Interviewer: The target is a tail terminator protein, or possibly one domain of it: MSTAVDILDHDDFRKLVEDNVLSAVAQYAPTYPVQLDNVPFEQPKSGYWVSLCIKTGDSQRRSIGSNLFIERTPGFVQIDVTIPKDKGHADVEKLAHKLADSLAYRKPSRGTVRGNFWKKSVGSAPVTGPYYRIMGRVFFWYEGFVKNIPAGV

The starting design is a 71-residue minibinder: LRLYAIMSREEAYAMAEKLKERYKDDPDVEVYEDDHYIVIYDKNTGDIFFLFRFEGDIVEFFVAPDYNPNV

Where do they meet?

Designer: The binder's sheet and loops cover target strands bearing Arg62, Leu68, Ile70, Arg114, Glu143 and Phe145, along with target loops around Val5, Ser66 and Gly111. All structures and binding changes here come from computer prediction, not laboratory measurement.

Interviewer: Take Thr45→Gln. This binder loop residue only grazes the target's Asn67 and Lys147.

Designer: Predicted binding is essentially unchanged. Gln stays just as peripheral, so we keep the starting design.

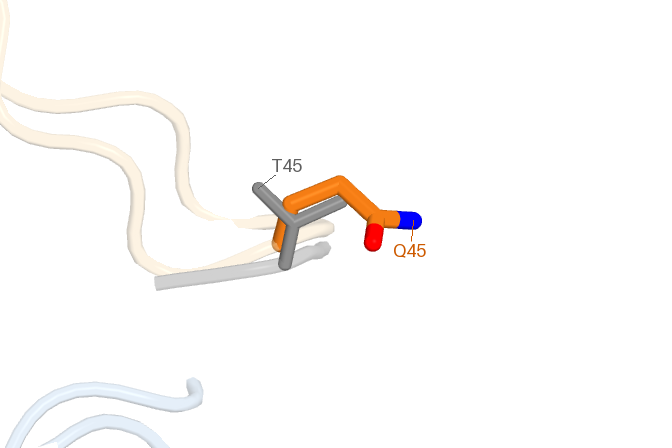
Thr45→Gln, with no target residue near enough to draw; close-ups show old side chains in gray, new ones in orange and target residues in blue. Throughout, dashed lines are the polar contacts of just the one model drawn; a bond that most other predictions lack is treated as absent in the text.

Interviewer: And Tyr37→Phe? This strand tyrosine rests against the target's Ile70, Glu143 and Phe145, hydrogen-bonding to Arg114 and Glu143.

Designer: That brings a large predicted loss, and the binder can no longer be placed reliably. Phe lacks only the hydroxyl, which suggests the ring needs a polar tip beside those charged target residues.

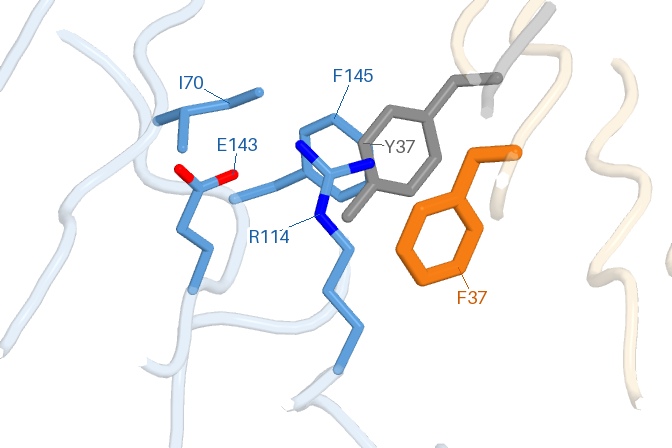
Tyr37→Phe with target Ile70, Arg114, Glu143 and Phe145.

Interviewer: What about Leu1→Ala? The binder's first residue touches target Val5 and makes a backbone hydrogen bond with target Ala4.

Designer: It is predicted to strengthen binding, and this mutant becomes the current lead. Ala keeps the Val5 contact without the backbone bond. Perhaps a smaller side chain fits more easily beside the target's N-terminal loop.

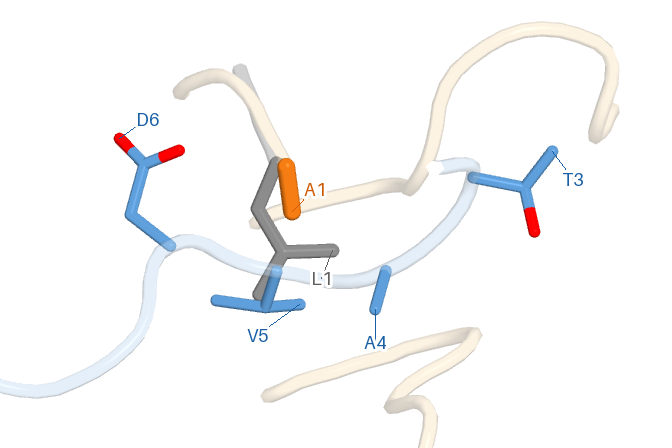
Leu1→Ala with target Thr3, Ala4, Val5 and Asp6.

Interviewer: Consider Tyr37→Trp + Glu60→Gln. Tyr37 has the contacts we discussed, while Glu60, on another strand, skims target Ser109.

Designer: The modelled interface deteriorates sharply. Trp reaches target Arg114 and Phe145 and still bonds to Glu143, but loses the Ile70 contact and the Arg114 hydrogen bond. Gln60 makes no lasting contact, and binder Tyr32 loses its bond to target Arg62. The larger ring may fit poorly, though the two edits cannot be separated.

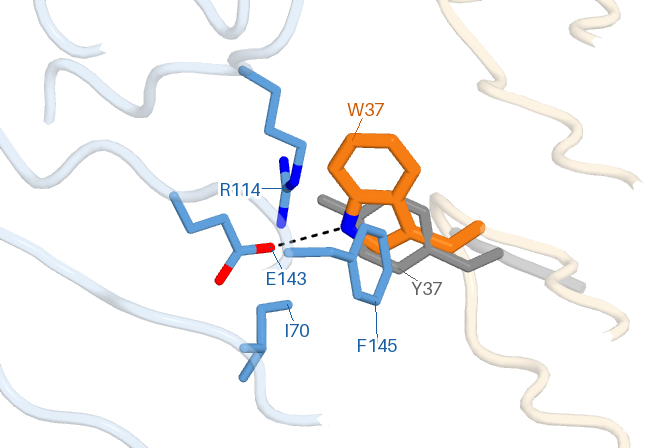
Tyr37→Trp with target Ile70, Arg114, Glu143 and Phe145.

Interviewer: How does Arg53→Gln fare? From its strand, the arginine hydrogen-bonds to the backbone of target Gly111.

Designer: It is predicted to bind worse. Gln lies against target Arg114 instead. Binder Ile48 gains backbone bonds to target Thr3 and Ala4, while the bond from binder Tyr32 to target Arg62 disappears. A shorter, polar side chain may suit the loop around Gly111 less well.

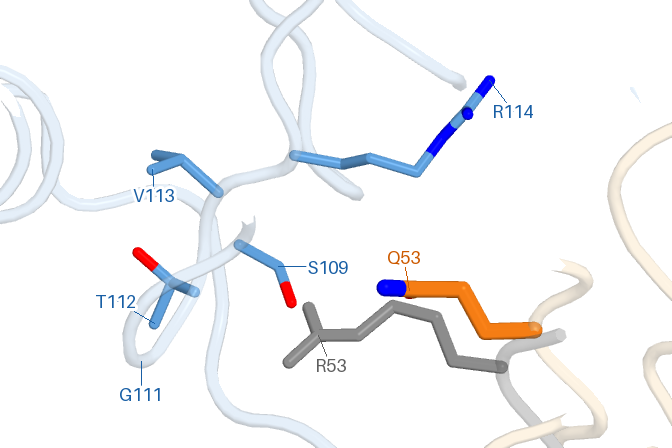
Arg53→Gln with target Ser109, Gly111, Thr112 and Arg114.

Interviewer: And Ala14→Lys, at a helix position with no regular target contact?

Designer: The prediction hardly moves. Lys also stays clear of the target, so the current lead stands.

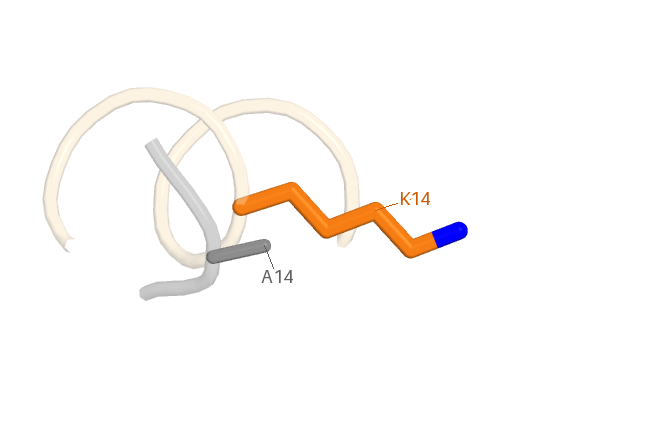
Ala14→Lys, with no target residue near enough to draw.

Interviewer: What happens with Ala1→Asp, where the alanine touches target Val5?

Designer: Modelled binding stays about level, and Ala remains. Asp gives up Val5 and merely brushes target Asp6, so that hydrophobic contact seems dispensable here.

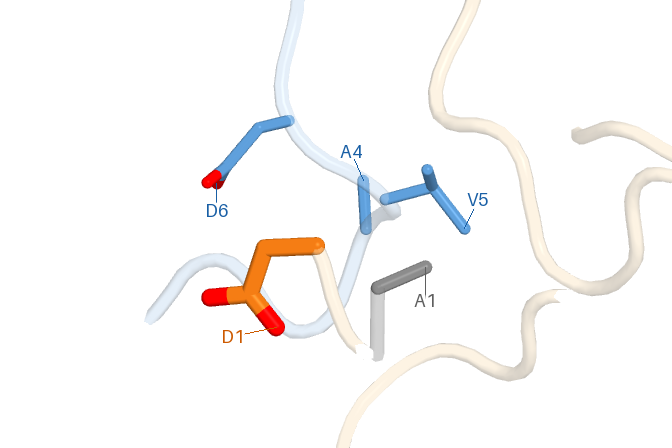
Ala1→Asp with target Ala4, Val5 and Asp6.

Interviewer: Take two loop edits, Ile48→Met + Ala64→Val. Ile48 nestles against target Val5, Leu68 and Phe145; Ala64 has no consistent contact.

Designer: Together they are predicted to weaken binding. Met keeps all three partners, and Val lightly touches target Thr3 and Val5. The contacts do not explain the loss, and either edit could be responsible.

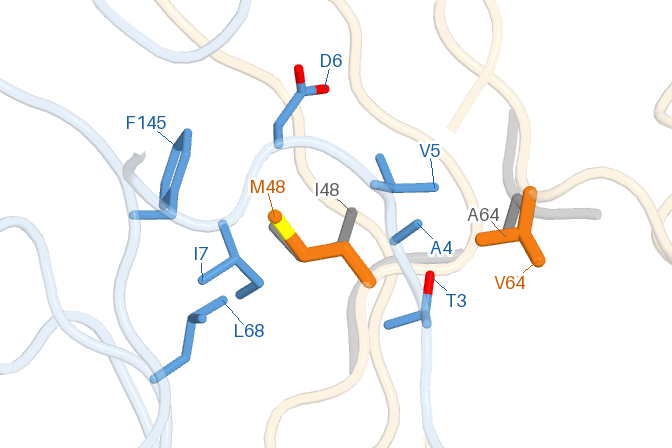
Ile48→Met + Ala64→Val with target residues including Thr3, Val5, Leu68 and Phe145.

Interviewer: How about Ala1→Trp, again beside target Val5?

Designer: The result is a predicted loss. Trp touches Val5 just as Ala does, without adding a partner. Its bulk may be awkward at this edge.

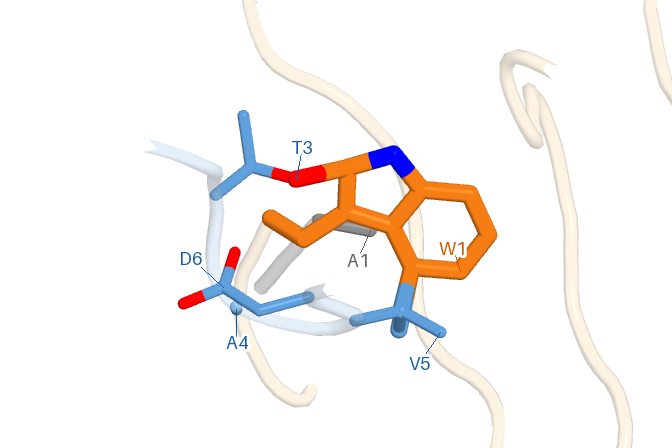
Ala1→Trp with target Thr3, Ala4, Val5 and Asp6.

Interviewer: Consider Arg53→Tyr + Pro65→Thr. Arg53 bonds to target Gly111, and Pro65, in a loop, just reaches target Thr3.

Designer: This mutant is predicted to bind much worse. Tyr leans on target Ser109 and Arg114, and Thr grazes target Ser2. New backbone bonds form with the target's N-terminus, but binder Tyr32 and Tyr37 lose their bonds to target Arg62 and Arg114, respectively. A rigid ring at 53 may shift the binder, although removing the proline could also matter.

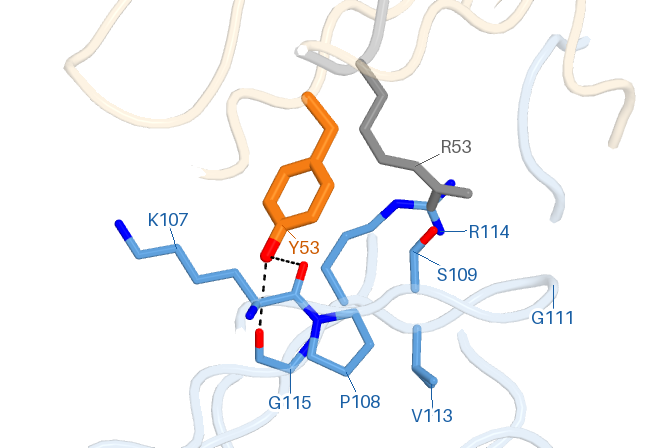
Arg53→Tyr with target residues including Lys107, Ser109, Gly111 and Arg114.

Interviewer: What does Ile48→Arg do, given the isoleucine's contacts with target Val5, Leu68 and Phe145?

Designer: Predicted binding falls steeply, with no dependable arrangement of the complex. Those partners are all hydrophobic, and burying a long, charged side chain among them is probably costly.

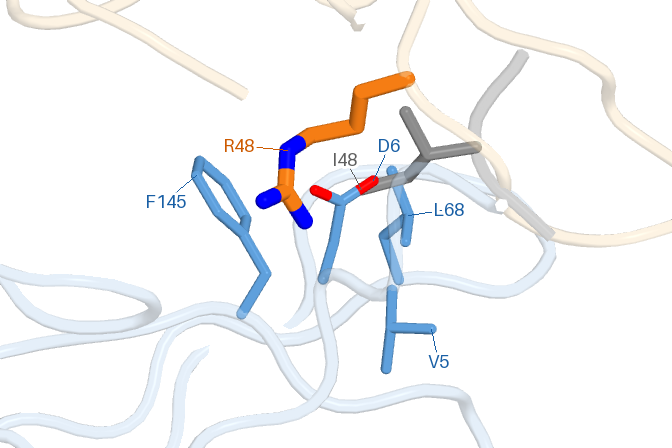
Ile48→Arg with target Val5, Asp6, Leu68 and Phe145.

Interviewer: And Ala1→Met, replacing the methyl group that meets target Val5?

Designer: The modelled interface deteriorates, even though Met touches target Val5 and Asp6 and restores the backbone bond to Ala4. Leu, Trp and Met all trail Ala, which suggests large hydrophobic side chains are unwelcome here, whatever contacts they make.

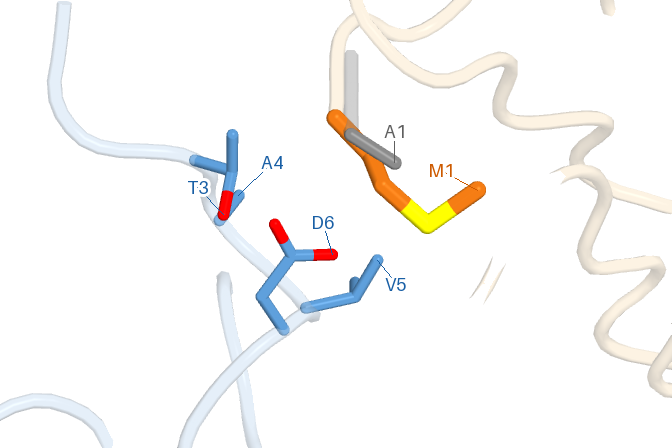
Ala1→Met with target Thr3, Ala4, Val5 and Asp6.

Interviewer: Take Lys43→Glu + Ile48→Glu. Lys43, in a loop, makes a backbone hydrogen bond with target Asn67, and Ile48 covers that hydrophobic patch.

Designer: The predicted loss is large, and the binder's placement becomes uncertain. Charge at 48 is a plausible cause, as with Arg, but the charge reversal at 43 may contribute.

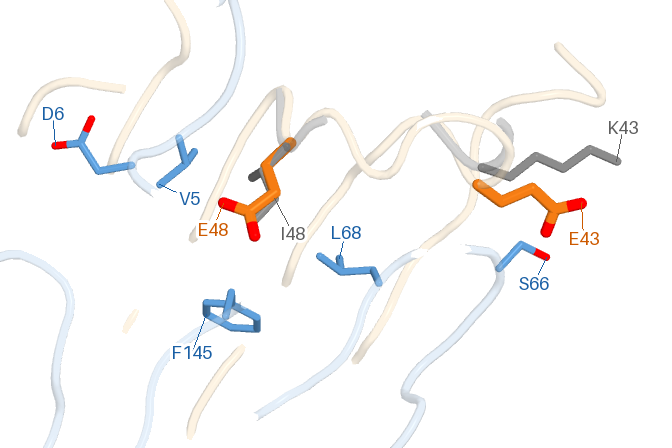
Lys43→Glu + Ile48→Glu laid onto the earlier design's pose, with target Val5, Asp6, Ser66, Leu68 and Phe145.

Interviewer: What about His36→Asp + Tyr41→Phe? His36, in a loop, rests against target Arg114. Tyr41, on a strand, contacts target Leu68 and bonds to the backbone of target Ser66.

Designer: The modelled interface improves, making this the current lead, with Ala1 retained. Asp forms salt bridges with target Lys107 and Arg114, despite the like charge of target Glu143 nearby. Phe gives up the Ser66 bond and sits against target Gly65 and Leu68. Binder Phe54 gains a backbone bond to target Arg114, while binder Tyr37 loses its bond to that residue. Charge pairing and a snugger ring could both help; neither edit appears alone.

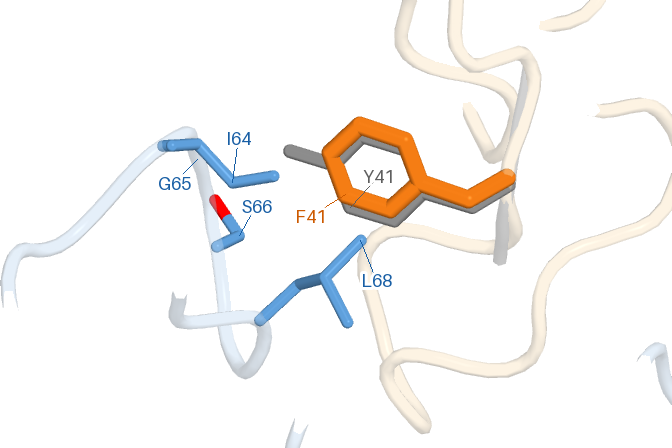
Tyr41→Phe with target Ile64, Gly65, Ser66 and Leu68.

Interviewer: How does Arg53→Met fare? The arginine still bonds to target Gly111, and now lies against the similarly charged target Arg114.

Designer: There is no clear predicted change, so Arg stays. Met contacts target Thr112, as does binder Leu51, and binder Glu60 bonds to target Ser109. New contacts and reduced repulsion may offset the lost Gly111 bond.

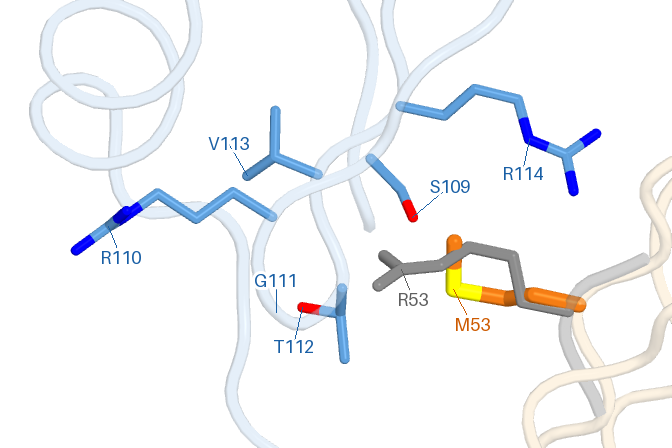
Arg53→Met with target Ser109, Gly111, Thr112 and Arg114.

Interviewer: And Arg53→Met + Pro65→Glu? Arg53 is as before, while Pro65 now rests against target Thr3 and Ala4.

Designer: Predicted binding again roughly matches the current lead, which we keep. Met meets target Thr112, and Glu touches target Thr3 and forms a backbone bond with it. Binder Asp36 loses its bridge to target Lys107. Since Met alone is also neutral, Glu65 appears to be tolerated.

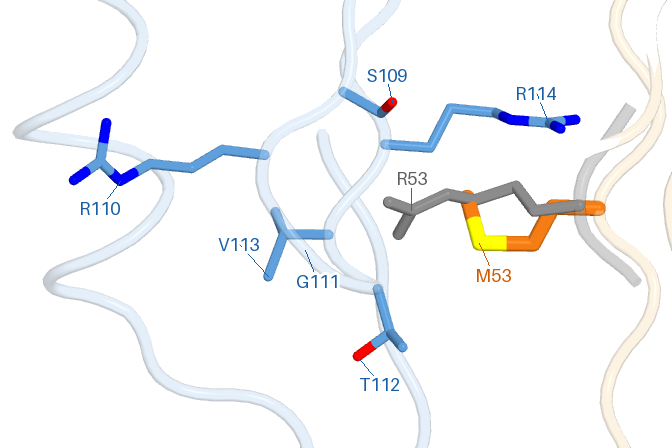
Arg53→Met with target Ser109, Gly111, Thr112 and Arg114.

Interviewer: Consider Tyr37→Asn + Phe54→Tyr. Tyr37 contacts target Ile70 and Phe145 and bonds to target Glu143. Phe54, on a strand, bonds through its backbone to target Arg114.

Designer: The pair is predicted to weaken binding greatly. Tyr54 preserves the backbone bond, but Asn scarcely reaches the three partners of Tyr37. Losing that ring and its reach is the likelier cause, though the edit at 54 is not tested separately.

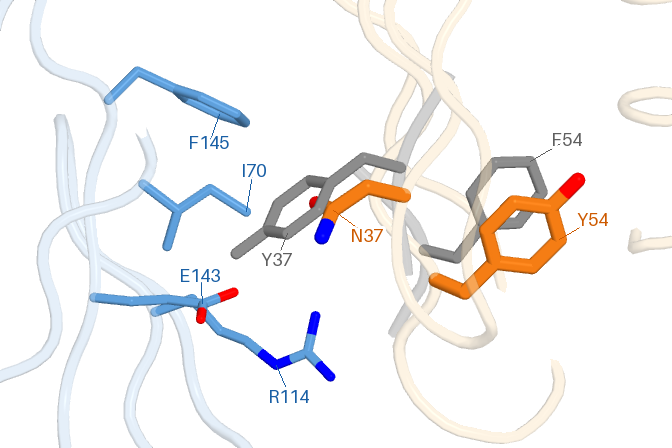
Tyr37→Asn + Phe54→Tyr with target Ile70, Arg114, Glu143 and Phe145.

Interviewer: Which design is best overall?

Designer: The one carrying Leu1→Ala + His36→Asp + Tyr41→Phe, which has a confidently modelled interface and is predicted to bind far better than the start: ARLYAIMSREEAYAMAEKLKERYKDDPDVEVYEDDDYIVIFDKNTGDIFFLFRFEGDIVEFFVAPDYNPNV

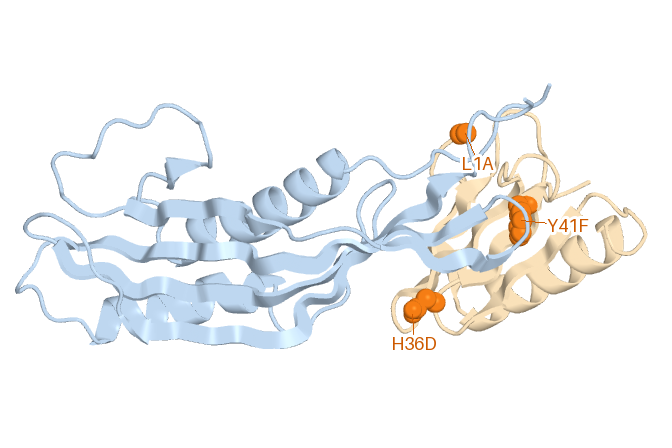
The final complex, with the target pale blue, the binder pale orange and side chains that differ from the start as orange spheres.

Interviewer: What does this target want from a binder?

Designer: The predictions favor two anchors: tyrosine at binder position 37, with its ring on target Ile70 and Phe145 and its hydroxyl at Glu143, and hydrophobic isoleucine at 48, against target Val5, Leu68 and Phe145. They also favor, as a pair, Asp36 facing target Lys107 and Arg114 and Phe41 over target Gly65 and Leu68.

Binder position 1 does best with something small, and 53 accepts the long, flexible Arg or Met. Binder Glu30, Asp34 and Asp47 keep polar links to target Ser66, Arg62 and Lys147, respectively, though no edit tests them. The predictions argue against replacing Tyr37, putting charge at 48, shortening 53 to Gln, or placing bulky hydrophobic residues at 1.